# Antibody Fv variants against an antibiotic biosynthesis monooxygenase

Target, an antibiotic biosynthesis monooxygenase from Desulfovibrionaceae: MNHYKIRYIWGPQGRLSATAQEIVEAATLDEALACKSSWPVERSFHGDCAWAKNPGTSLYYVEAWEAVAC

Starting Fv, with VH and VL each numbered sequentially: VH: EVKLVESGGGLVKPGGSLKLSCAASGFDFENFSMSWVRQSPEKRLEWVAEVEAVYGYKYYPDTVTGRFTISRDNAKNILYLEMSSLRSEDTAMYYCTRFSNTPDYAIGFDYWGQGTLVTVSA VL: DILLTQSPASLSASVGETVTITCRASENIDKSLAWYQQKQGKSPQLLVYNADKLAEGVPSRFSGSGSDTQFSLKINTLQPEDFGTYYCQHYSVNLVTFGGGTKLEIK

Predicted complex (target, then binder):
């Protein structure tokens, strides 16, 4: 089991807002995000961050859960 | 009672430098993207810098890239704009602005300061 | 880069009239457009966001509409305090663009 920092993010790309991060325990980034939403998951290039992004947002707008490995 | 107060404007020669400040109060400054927008004597509005709250990215239009630097001090609630290689076309009223969002929609620049005047003249 | 073209550049109207100001985007910007009002000697104030949402405290005689490339700001039953300059504005990841402005003068 690993620890991940999770926060909710929203806003236009480049001008985002976020909640404070909370710590969750899970086996993987995908599992940590699954407790928050069923949205499709996108990973960073190195795999140390992931986002569950709402696919239903308008152009230029982001709504997502972010998970980062501790 | 959101309040934004700009300072540091003045008269400067072409090629000179100037540093603007914006004191912010009445909101959790660290949680908002902050911008500088200038207004020319002809009343055209031009965005000139942004520093993003969540990841700290900085953005500039081509007109000022390499000459202007935005920065913020979240401990003091101050936004800065360092301007160098100033030109006559940089003469403008410089406004500090806050960018705001709802969970569903971007709001935009919902609070503006009163502005600080920068005049670039020989 | 996205260009916003406002029209008209200026117009005169009487108190009580209804006016419409337009903003055209050079490419599809969905509903990512805001309107600002600037009164003489003051800083701009947000009127409309996301094309058709009124900012807090804005009278219902103001309305925004449009999407994609064509946007309008309508002011019903003009009041004396409505005269000034109106700007449209859009944002993307690394760009913010303002329209050239529309000056609304009392006739």
């Amino acid at each position: 089991m690993n620890h991940y920092k999770i926060r909710y993010i929203w806003g236009p790309q480049g001008r985002l807002s976020a909640t404070a991060q909370e710590i969750v325990e899970a086996a993987t980034l995908d599992e940590a995000l699954a407790c928050k939403s069923s949205w499709p998951v996108e990973r960073s290039f190195h795999g140390d961050c992931a986002w569950a992004k709402n696919p239903g947002t308008s152009l230029y707008y982001v709504e997502a859960w972010e998970a980062v490995a501790c | 009672e959101v309040k934004l107060v700009e300072s540091g404007g003045g008269l400067v020669k072409p090629g000179g430098s100037l540093k603007l400040s914006c004191a912010a109060s009445g909101f959790d400054f660290e949680n908002f993207s902050m911008s500088w927008v200038r207004q020319s004597p002809e009343k055209r509005l031009e965005w000139v810098a942004e520093v993003e709250a969540v990841y700290g990215y900085k953005y500039y239009p081509d007109t000022v890239t390499g000459r202007f630097t935005i920065s913020r001090d979240n401990a003091k609630n101050i936004l800065y704009l360092e301007m160098s290689s100033l030109r006559s076309e940089d003469t403008a009223m410089y406004y500090c602005t806050r960018f705001s969002n709802t969970p569903d929609y971007a709001i935009g620049f919902d609070y503006w300061g009163q502005g600080t005047l920068v005049t670039v003249s020989a | 880069d996205i260009l916003l073209t406002q029209s008209p550049a200026s117009l005169s109207a009487s108190v009580g009239e209804t006016v419409t100001i337009t903003c055209r985007a050079s490419e599809n910007i969905d509903k990512s457009l805001a309107w600002y009002q600037q009164k003489q000697g003051k800083s701009p104030q947000l009127l409309v966001y996301n094309a058709d949402k009124l900012a807090e405290g804005v009278p219902s005689r103001f309305s925004g509409s449009g999407s994609d490339t064509q946007f309008s700001l309508k002011i019903n039953t003009l009041q004396p305090e409505d005269f000034g300059t109106y700007y449209c504005q859009h944002y993307s990841v690394n760009l913010v663009t303002f329209g050239g402005g529309t000056k609304l003068e009392i006739k």

All structures and changes in binding described here are computed predictions, not measurements.

## 1. VL D30E

VL D30E, in CDR-L1, leaves predicted affinity about the same. The aspartate has no lasting contact with the target, whereas glutamate, one methylene longer, reaches target L59 and hydrogen-bonds to its backbone. The added contact brings no evident benefit, perhaps because ordering a flexible side chain offsets it. The starting design remains the running best.

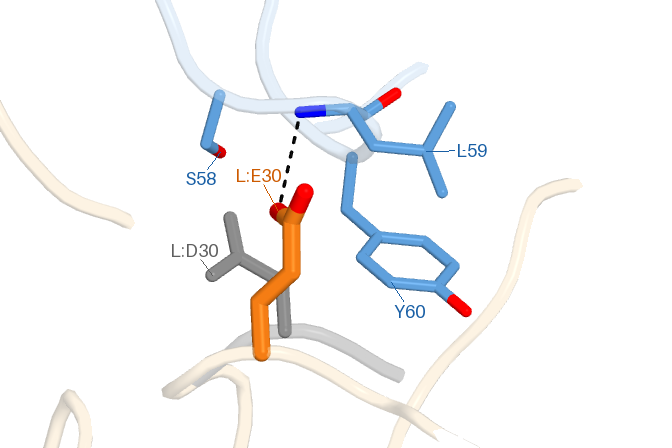
VL D30E beside target S58, L59 and Y60, with the old side chain gray, the new one orange and the target residues blue. Only one of the repeated predictions is pictured each time, with dashes for its possible hydrogen bonds; the text goes by what most predictions agree on, which may be fewer bonds.

## 2. VH E50R and VH Y105W

Together, VH E50R in CDR-H2 and VH Y105W in CDR-H3 are predicted to diminish binding. In the running best, VH E50 forms a salt bridge with target R15, and the backbone of VH Y105 hydrogen-bonds to target Y61. The variant cannot be placed reliably on the target. Repulsion between two arginines is a plausible cause, although the tryptophan may contribute. Neither replacement is kept.

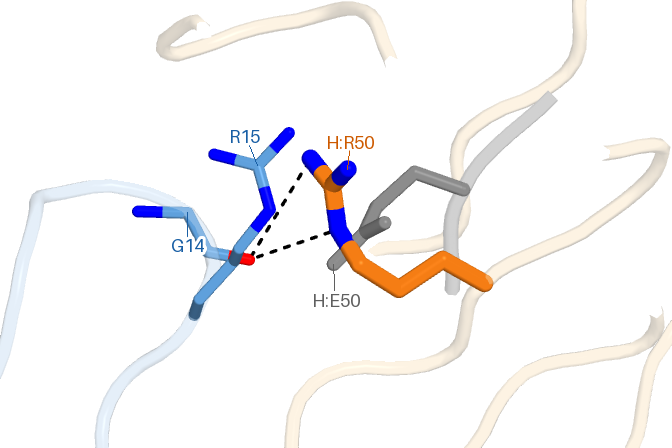
VH E50R with target G14 and R15.

## 3. VH Y59I and VL V93Y

The variant with VH Y59I in CDR-H2 and VL V93Y in CDR-L3 is about level with the running best by the score. Beforehand, VH Y59 rests against target G14 and VL V93 against target Q13. The new binding geometry is uncertain, so the tie says little about how either side chain fits. The starting design stays.

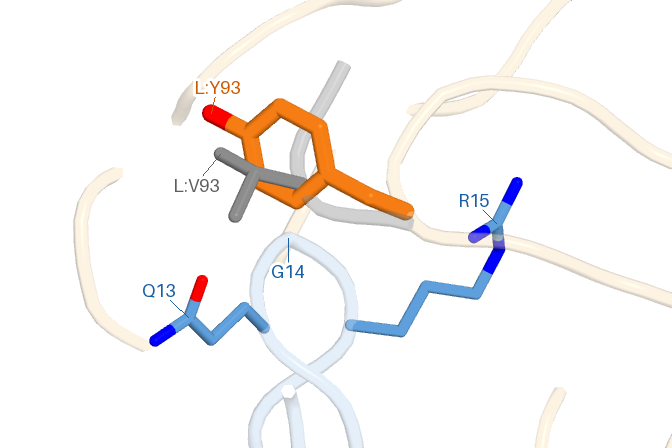
VL V93Y with target Q13, G14 and R15.

## 4. VL Y91Q

Predicted affinity is essentially unchanged by VL Y91Q in CDR-L3. The tyrosine lies against target P12, while the glutamine meets target R15. The backbone of VH N101 takes over from that of VH T102 in bonding to target W10, and the VH V54 backbone gains a hydrogen bond to target R7. The ring appears dispensable, but the replacement is not adopted.

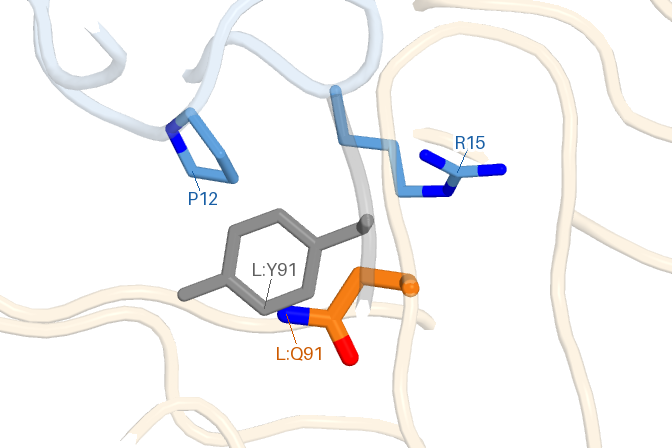
VL Y91Q with target P12 and R15.

## 5. VH T102F and VH D104V

VH T102F and VH D104V, both in CDR-H3, make a poorer predicted binder. The threonine uses its backbone to bond with target W10 and Y61, and the aspartate only grazes target Y61. Two hydrophobic replacements might alter the loop's shape, but without a dependable model of the complex neither can be singled out. Both are dropped.

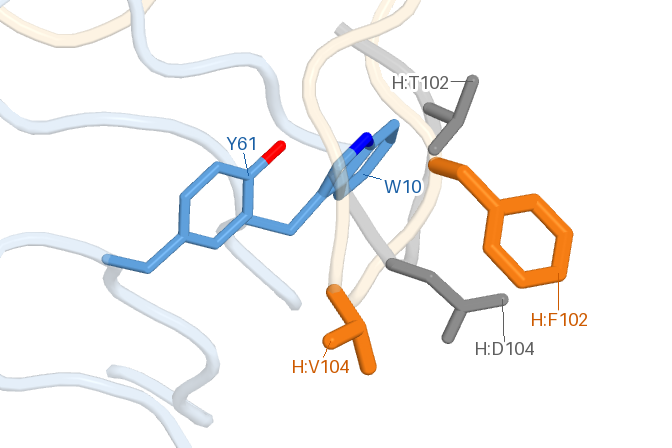
VH T102F and VH D104V with target W10 and Y61.

## 6. VH Y55H

With VH Y55H in CDR-H2, predicted affinity decreases. The tyrosine sits against target L16 and E66 and hydrogen-bonds to target W51 and E66. No trustworthy arrangement emerges for the variant. Histidine is also aromatic and polar, but is probably too short to reach the partners of the tyrosine hydroxyl. The tyrosine stays.

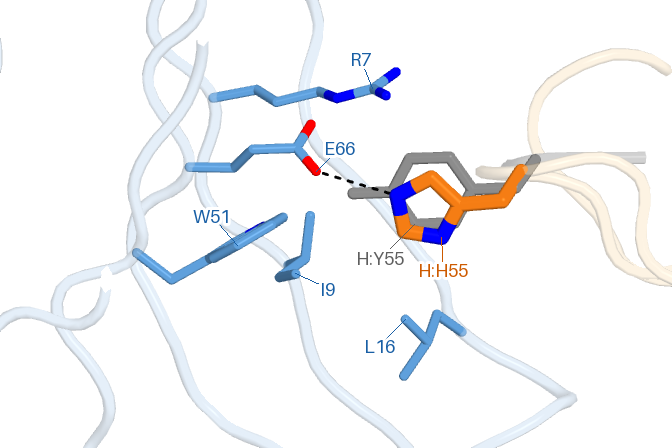
VH Y55H with target R7, I9, L16, W51 and E66.

## 7. VH N31T and VL Y91E

Pairing VH N31T in CDR-H1 with VL Y91E in CDR-L3 is predicted to boost binding. The asparagine has no stable target contact, whereas threonine, with its methyl group, settles against target A18. VL residue 91 trades contact with target P12 for target R15, which suits an acid, although no salt bridge appears. Target W10 loses its bond to the VH T102 backbone but gains hydrogen bonds from VH N101 and contact with VH P103.

Either replacement could be responsible, and both enter the running best.

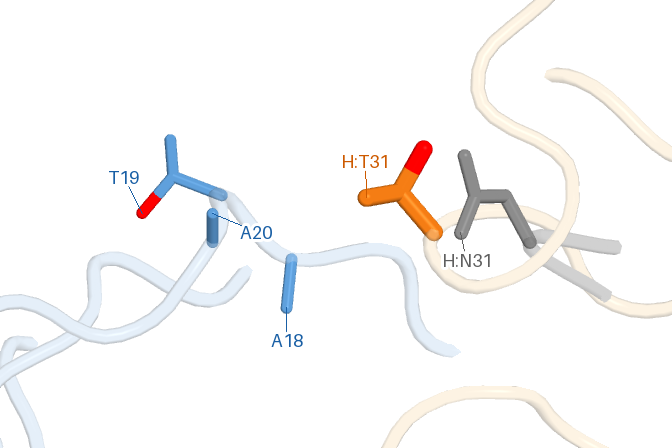
VH N31T with target A18, T19 and A20.

## 8. VH Y55I and VH A106I

Predicted affinity decreases sharply with VH Y55I in CDR-H2 and VH A106I in CDR-H3. Isoleucine cannot reproduce the tyrosine's hydrogen bonds to target W51 and E66. The small VH A106 already lies against target P12, where a branched side chain might be crowded. Both explanations are inferences, since the variant's placement is unresolved. The pair is discarded.

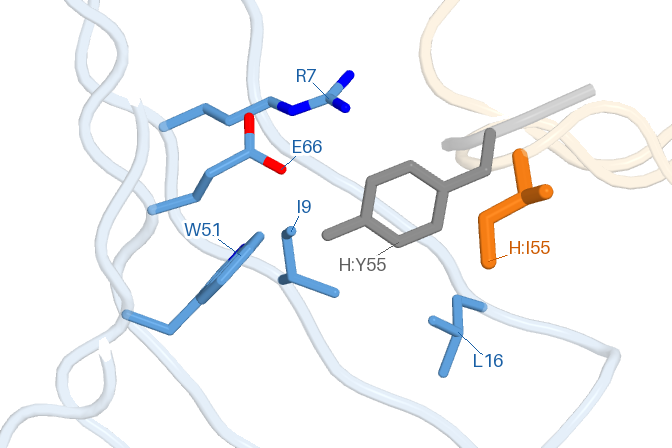
VH Y55I with target R7, I9, L16, W51 and E66.

## 9. VH D104W

VH D104W, in CDR-H3, gives a better predicted binder and becomes the running best. The aspartate brushes target Y61, and the tryptophan makes only glancing contact with target Y61 and E63. Elsewhere, VH E52 gains a hydrogen bond to the backbone of target L16, while the backbones of VH T102 and Y105 lose theirs to target Y61.

The local contacts hardly explain the gain. It may reflect a shift in how the Fv sits, or the removal of a negative charge near target E63.

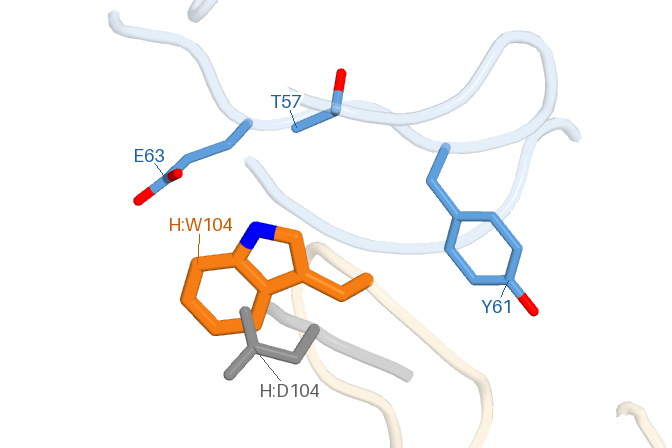
VH D104W with target T57, Y61 and E63.

## 10. VH Y55V and VL E91W

Combining VH Y55V in CDR-H2 with VL E91W in CDR-L3 yields a variant far inferior by the score. Valine lacks the reach and hydroxyl that link tyrosine to target L16, W51 and E66, and tryptophan puts a bulky neutral ring where an acid meets target R15. The modelled complex is too uncertain to apportion the loss, though every variant lacking VH Y55 has fared worse. Neither replacement is retained.

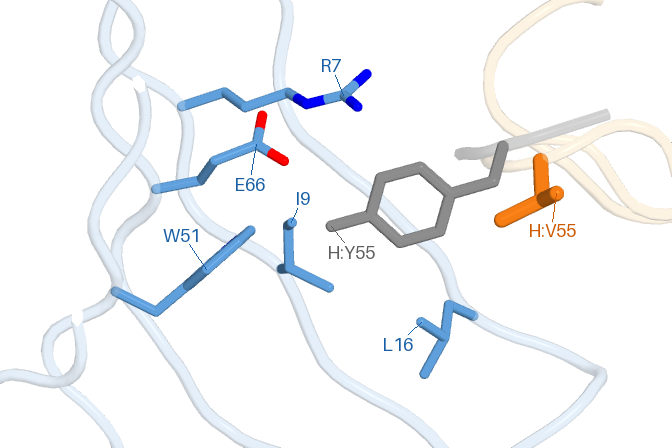
VH Y55V with target R7, I9, L16, W51 and E66.

## 11. VH F99D

VH F99D, in CDR-H3, is predicted to diminish binding greatly. The phenylalanine lies against target P12 and R15, offering a broad face to the proline ring and the arginine side chain. The aspartate's contacts cannot be assigned with confidence. Apparently a negative charge near target R15 is no substitute for this nonpolar surface, and the phenylalanine remains.

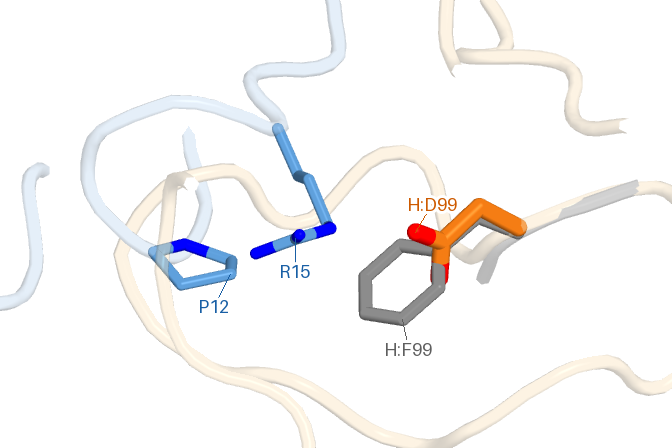
VH F99D, with the variant laid onto the earlier design's pose, beside target P12 and R15.

## 12. VL L95A

The CDR-L3 replacement VL L95A produces a poorer predicted binder. Leucine only skims target R15, while the alanine's backbone hydrogen-bonds to it. However, VH E52 loses its bond to the backbone of target L16. The leucine may help position neighbouring loops despite its slight direct contact, and it is retained.

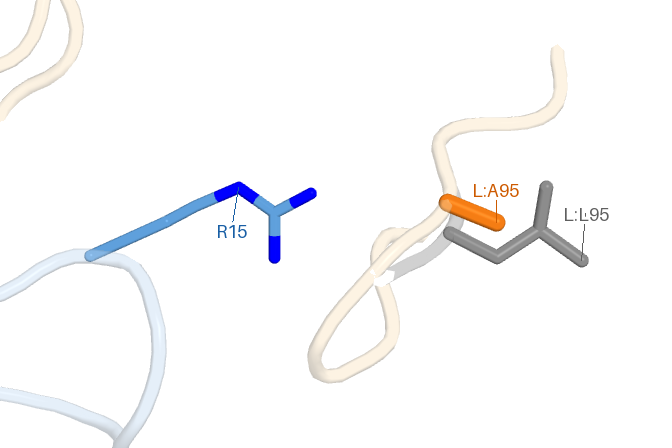
VL L95A with target R15.

## 13. VL V93A

Predicted affinity decreases with VL V93A in CDR-L3. Alanine still meets target Q13 but lacks the valine's backbone hydrogen bond to target R15. Across the interface, VH F99 parts from target P12, VH N101 no longer rests on target G11, and the bond from VH E52 to target L16 again disappears. Restored backbone bonds from VH T102 and Y105 to target Y61 seem not to compensate. The running best is unchanged.

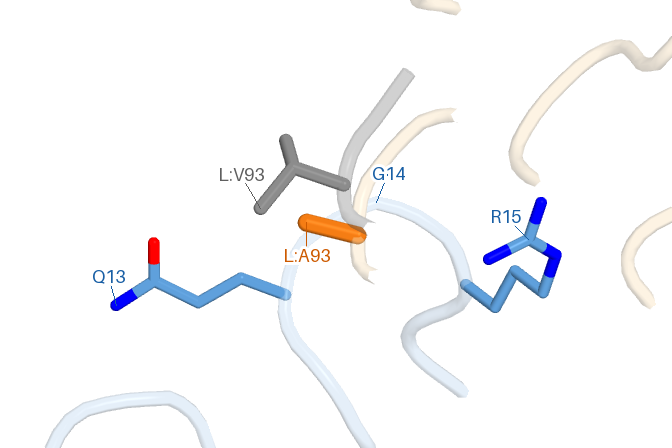
VL V93A with target Q13, G14 and R15.

## 14. VH V54A and VL S32A

With VH V54A in CDR-H2 and VL S32A in CDR-L1, predicted affinity increases greatly. The valine touches target I9, L16, S17 and A18. Alanine keeps only L16 of these, but adds a backbone-to-backbone hydrogen bond with it and preserves the backbone bond to target R7. VH T31 now touches target W10 and bonds to the backbone of target A18 through both its own backbone and its side chain. VL residue 32 loses a faint contact with target Y61, and VL V93 leaves target Q13.

A smaller side chain at VH 54 plausibly lets the main chains approach and pair, although its effect is not isolated from that of VL S32A. Both are carried forward.

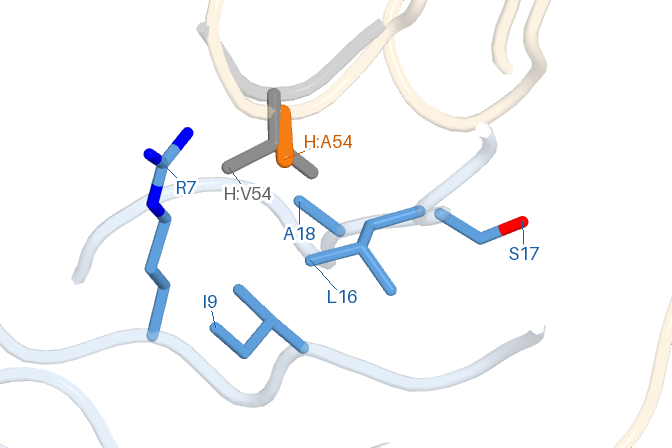
VH V54A with target R7, I9, L16, S17 and A18.

## 15. VL V96P

VL V96P, in CDR-L3, is superior by the score and joins the running best. Valine and proline each make only marginal contact with target R15, but that arginine's surroundings change. It gains a salt bridge with VL E91, and its backbone gains a hydrogen bond with VH E52. It gives up bonds to the backbones of VL S92 and V93 and close packing with VH E50, whose salt bridge persists. Proline may restrain the loop in a shape that favors the new charge pairing.

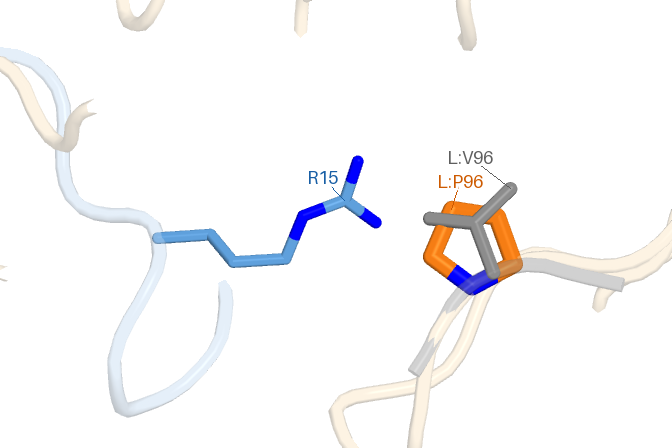
VL V96P with target R15.

## 16. VH Y59T and VL E91R

VH Y59T in CDR-H2 and VL E91R in CDR-L3 make a much poorer predicted binder. The tyrosine covers target G14 and hydrogen-bonds to its backbone, while threonine has no persistent contact. At VL 91, the salt bridge gives way to a positive charge pressed against target R15.

New contact between VH E50 and target R15, and a main-chain bond between VH A53 and target L16, do not rescue the variant. Repulsion and the lost ring may both contribute, and the pair is rejected.

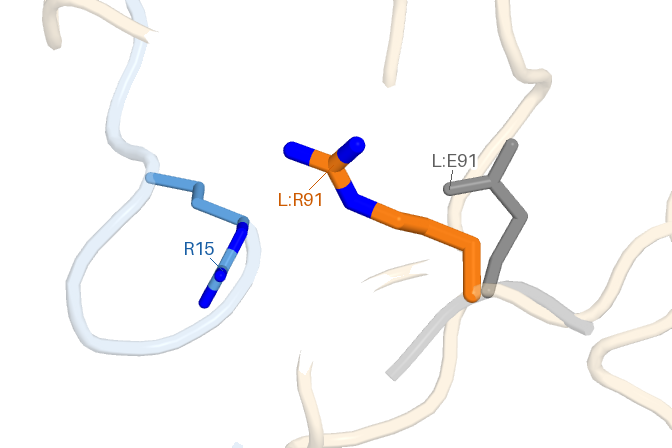
VL E91R with target R15.

## 17. VL P96G

VL P96G, in CDR-L3, is predicted to diminish binding. Glycine loses the proline's light touch on target R15, and the VL S92 backbone regains its bond to that arginine. With proline outperforming both valine and glycine, loop restraint seems a likelier explanation than direct contact. The proline stays.

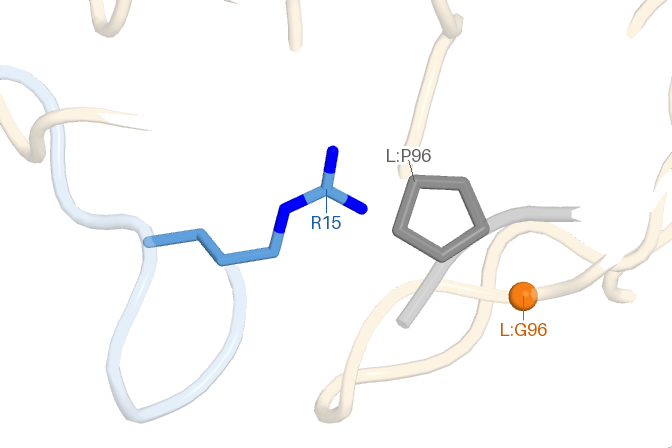
VL P96G with target R15.

## The final design

The overall best is variant 15, carrying VH N31T, V54A and D104W with VL S32A, Y91E and V96P. It is a far better predicted binder than the starting Fv, and its interface is modelled with confidence.

Final sequence: VH: EVKLVESGGGLVKPGGSLKLSCAASGFDFETFSMSWVRQSPEKRLEWVAEVEAAYGYKYYPDTVTGRFTISRDNAKNILYLEMSSLRSEDTAMYYCTRFSNTPWYAIGFDYWGQGTLVTVSA VL: DILLTQSPASLSASVGETVTITCRASENIDKALAWYQQKQGKSPQLLVYNADKLAEGVPSRFSGSGSDTQFSLKINTLQPEDFGTYYCQHESVNLPTFGGGTKLEIK

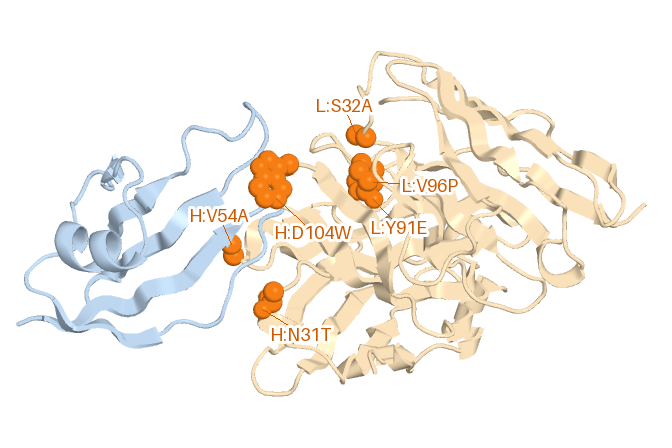
The whole final complex, with the target pale blue, the binder pale orange and the side chains that differ from the start as orange spheres.

## What the predictions favor

The modelled interface centres on the target stretch from W10 to A18. Around target R15, the predictions favor acids at VH 50 and VL 91 for salt bridges, together with an aromatic ring at VH 99 that also covers target P12. Tyrosine is preferred at VH 55, where it lies against target I9 and L16 and bonds to target W51 and E66.

The target's backbone supplies much of the remaining attachment, through hydrogen bonds with VH T31, E52, A54, Y59 and N101. A small residue at VH 54 and threonine at VH 31 appear to suit this close approach, though each arrives with a second replacement. VH W104 and VL V93, L95 and P96 are favored despite little direct contact, possibly because they shape or position the loops.

The predictions argue against positive charges beside target R15, shorter side chains at VH 55, an acid in place of VH F99, and trimming or loosening CDR-L3 at VL 93, 95 or 96. They also caution against pursuing a new hydrogen bond at the expense of existing contacts along the target's central loop.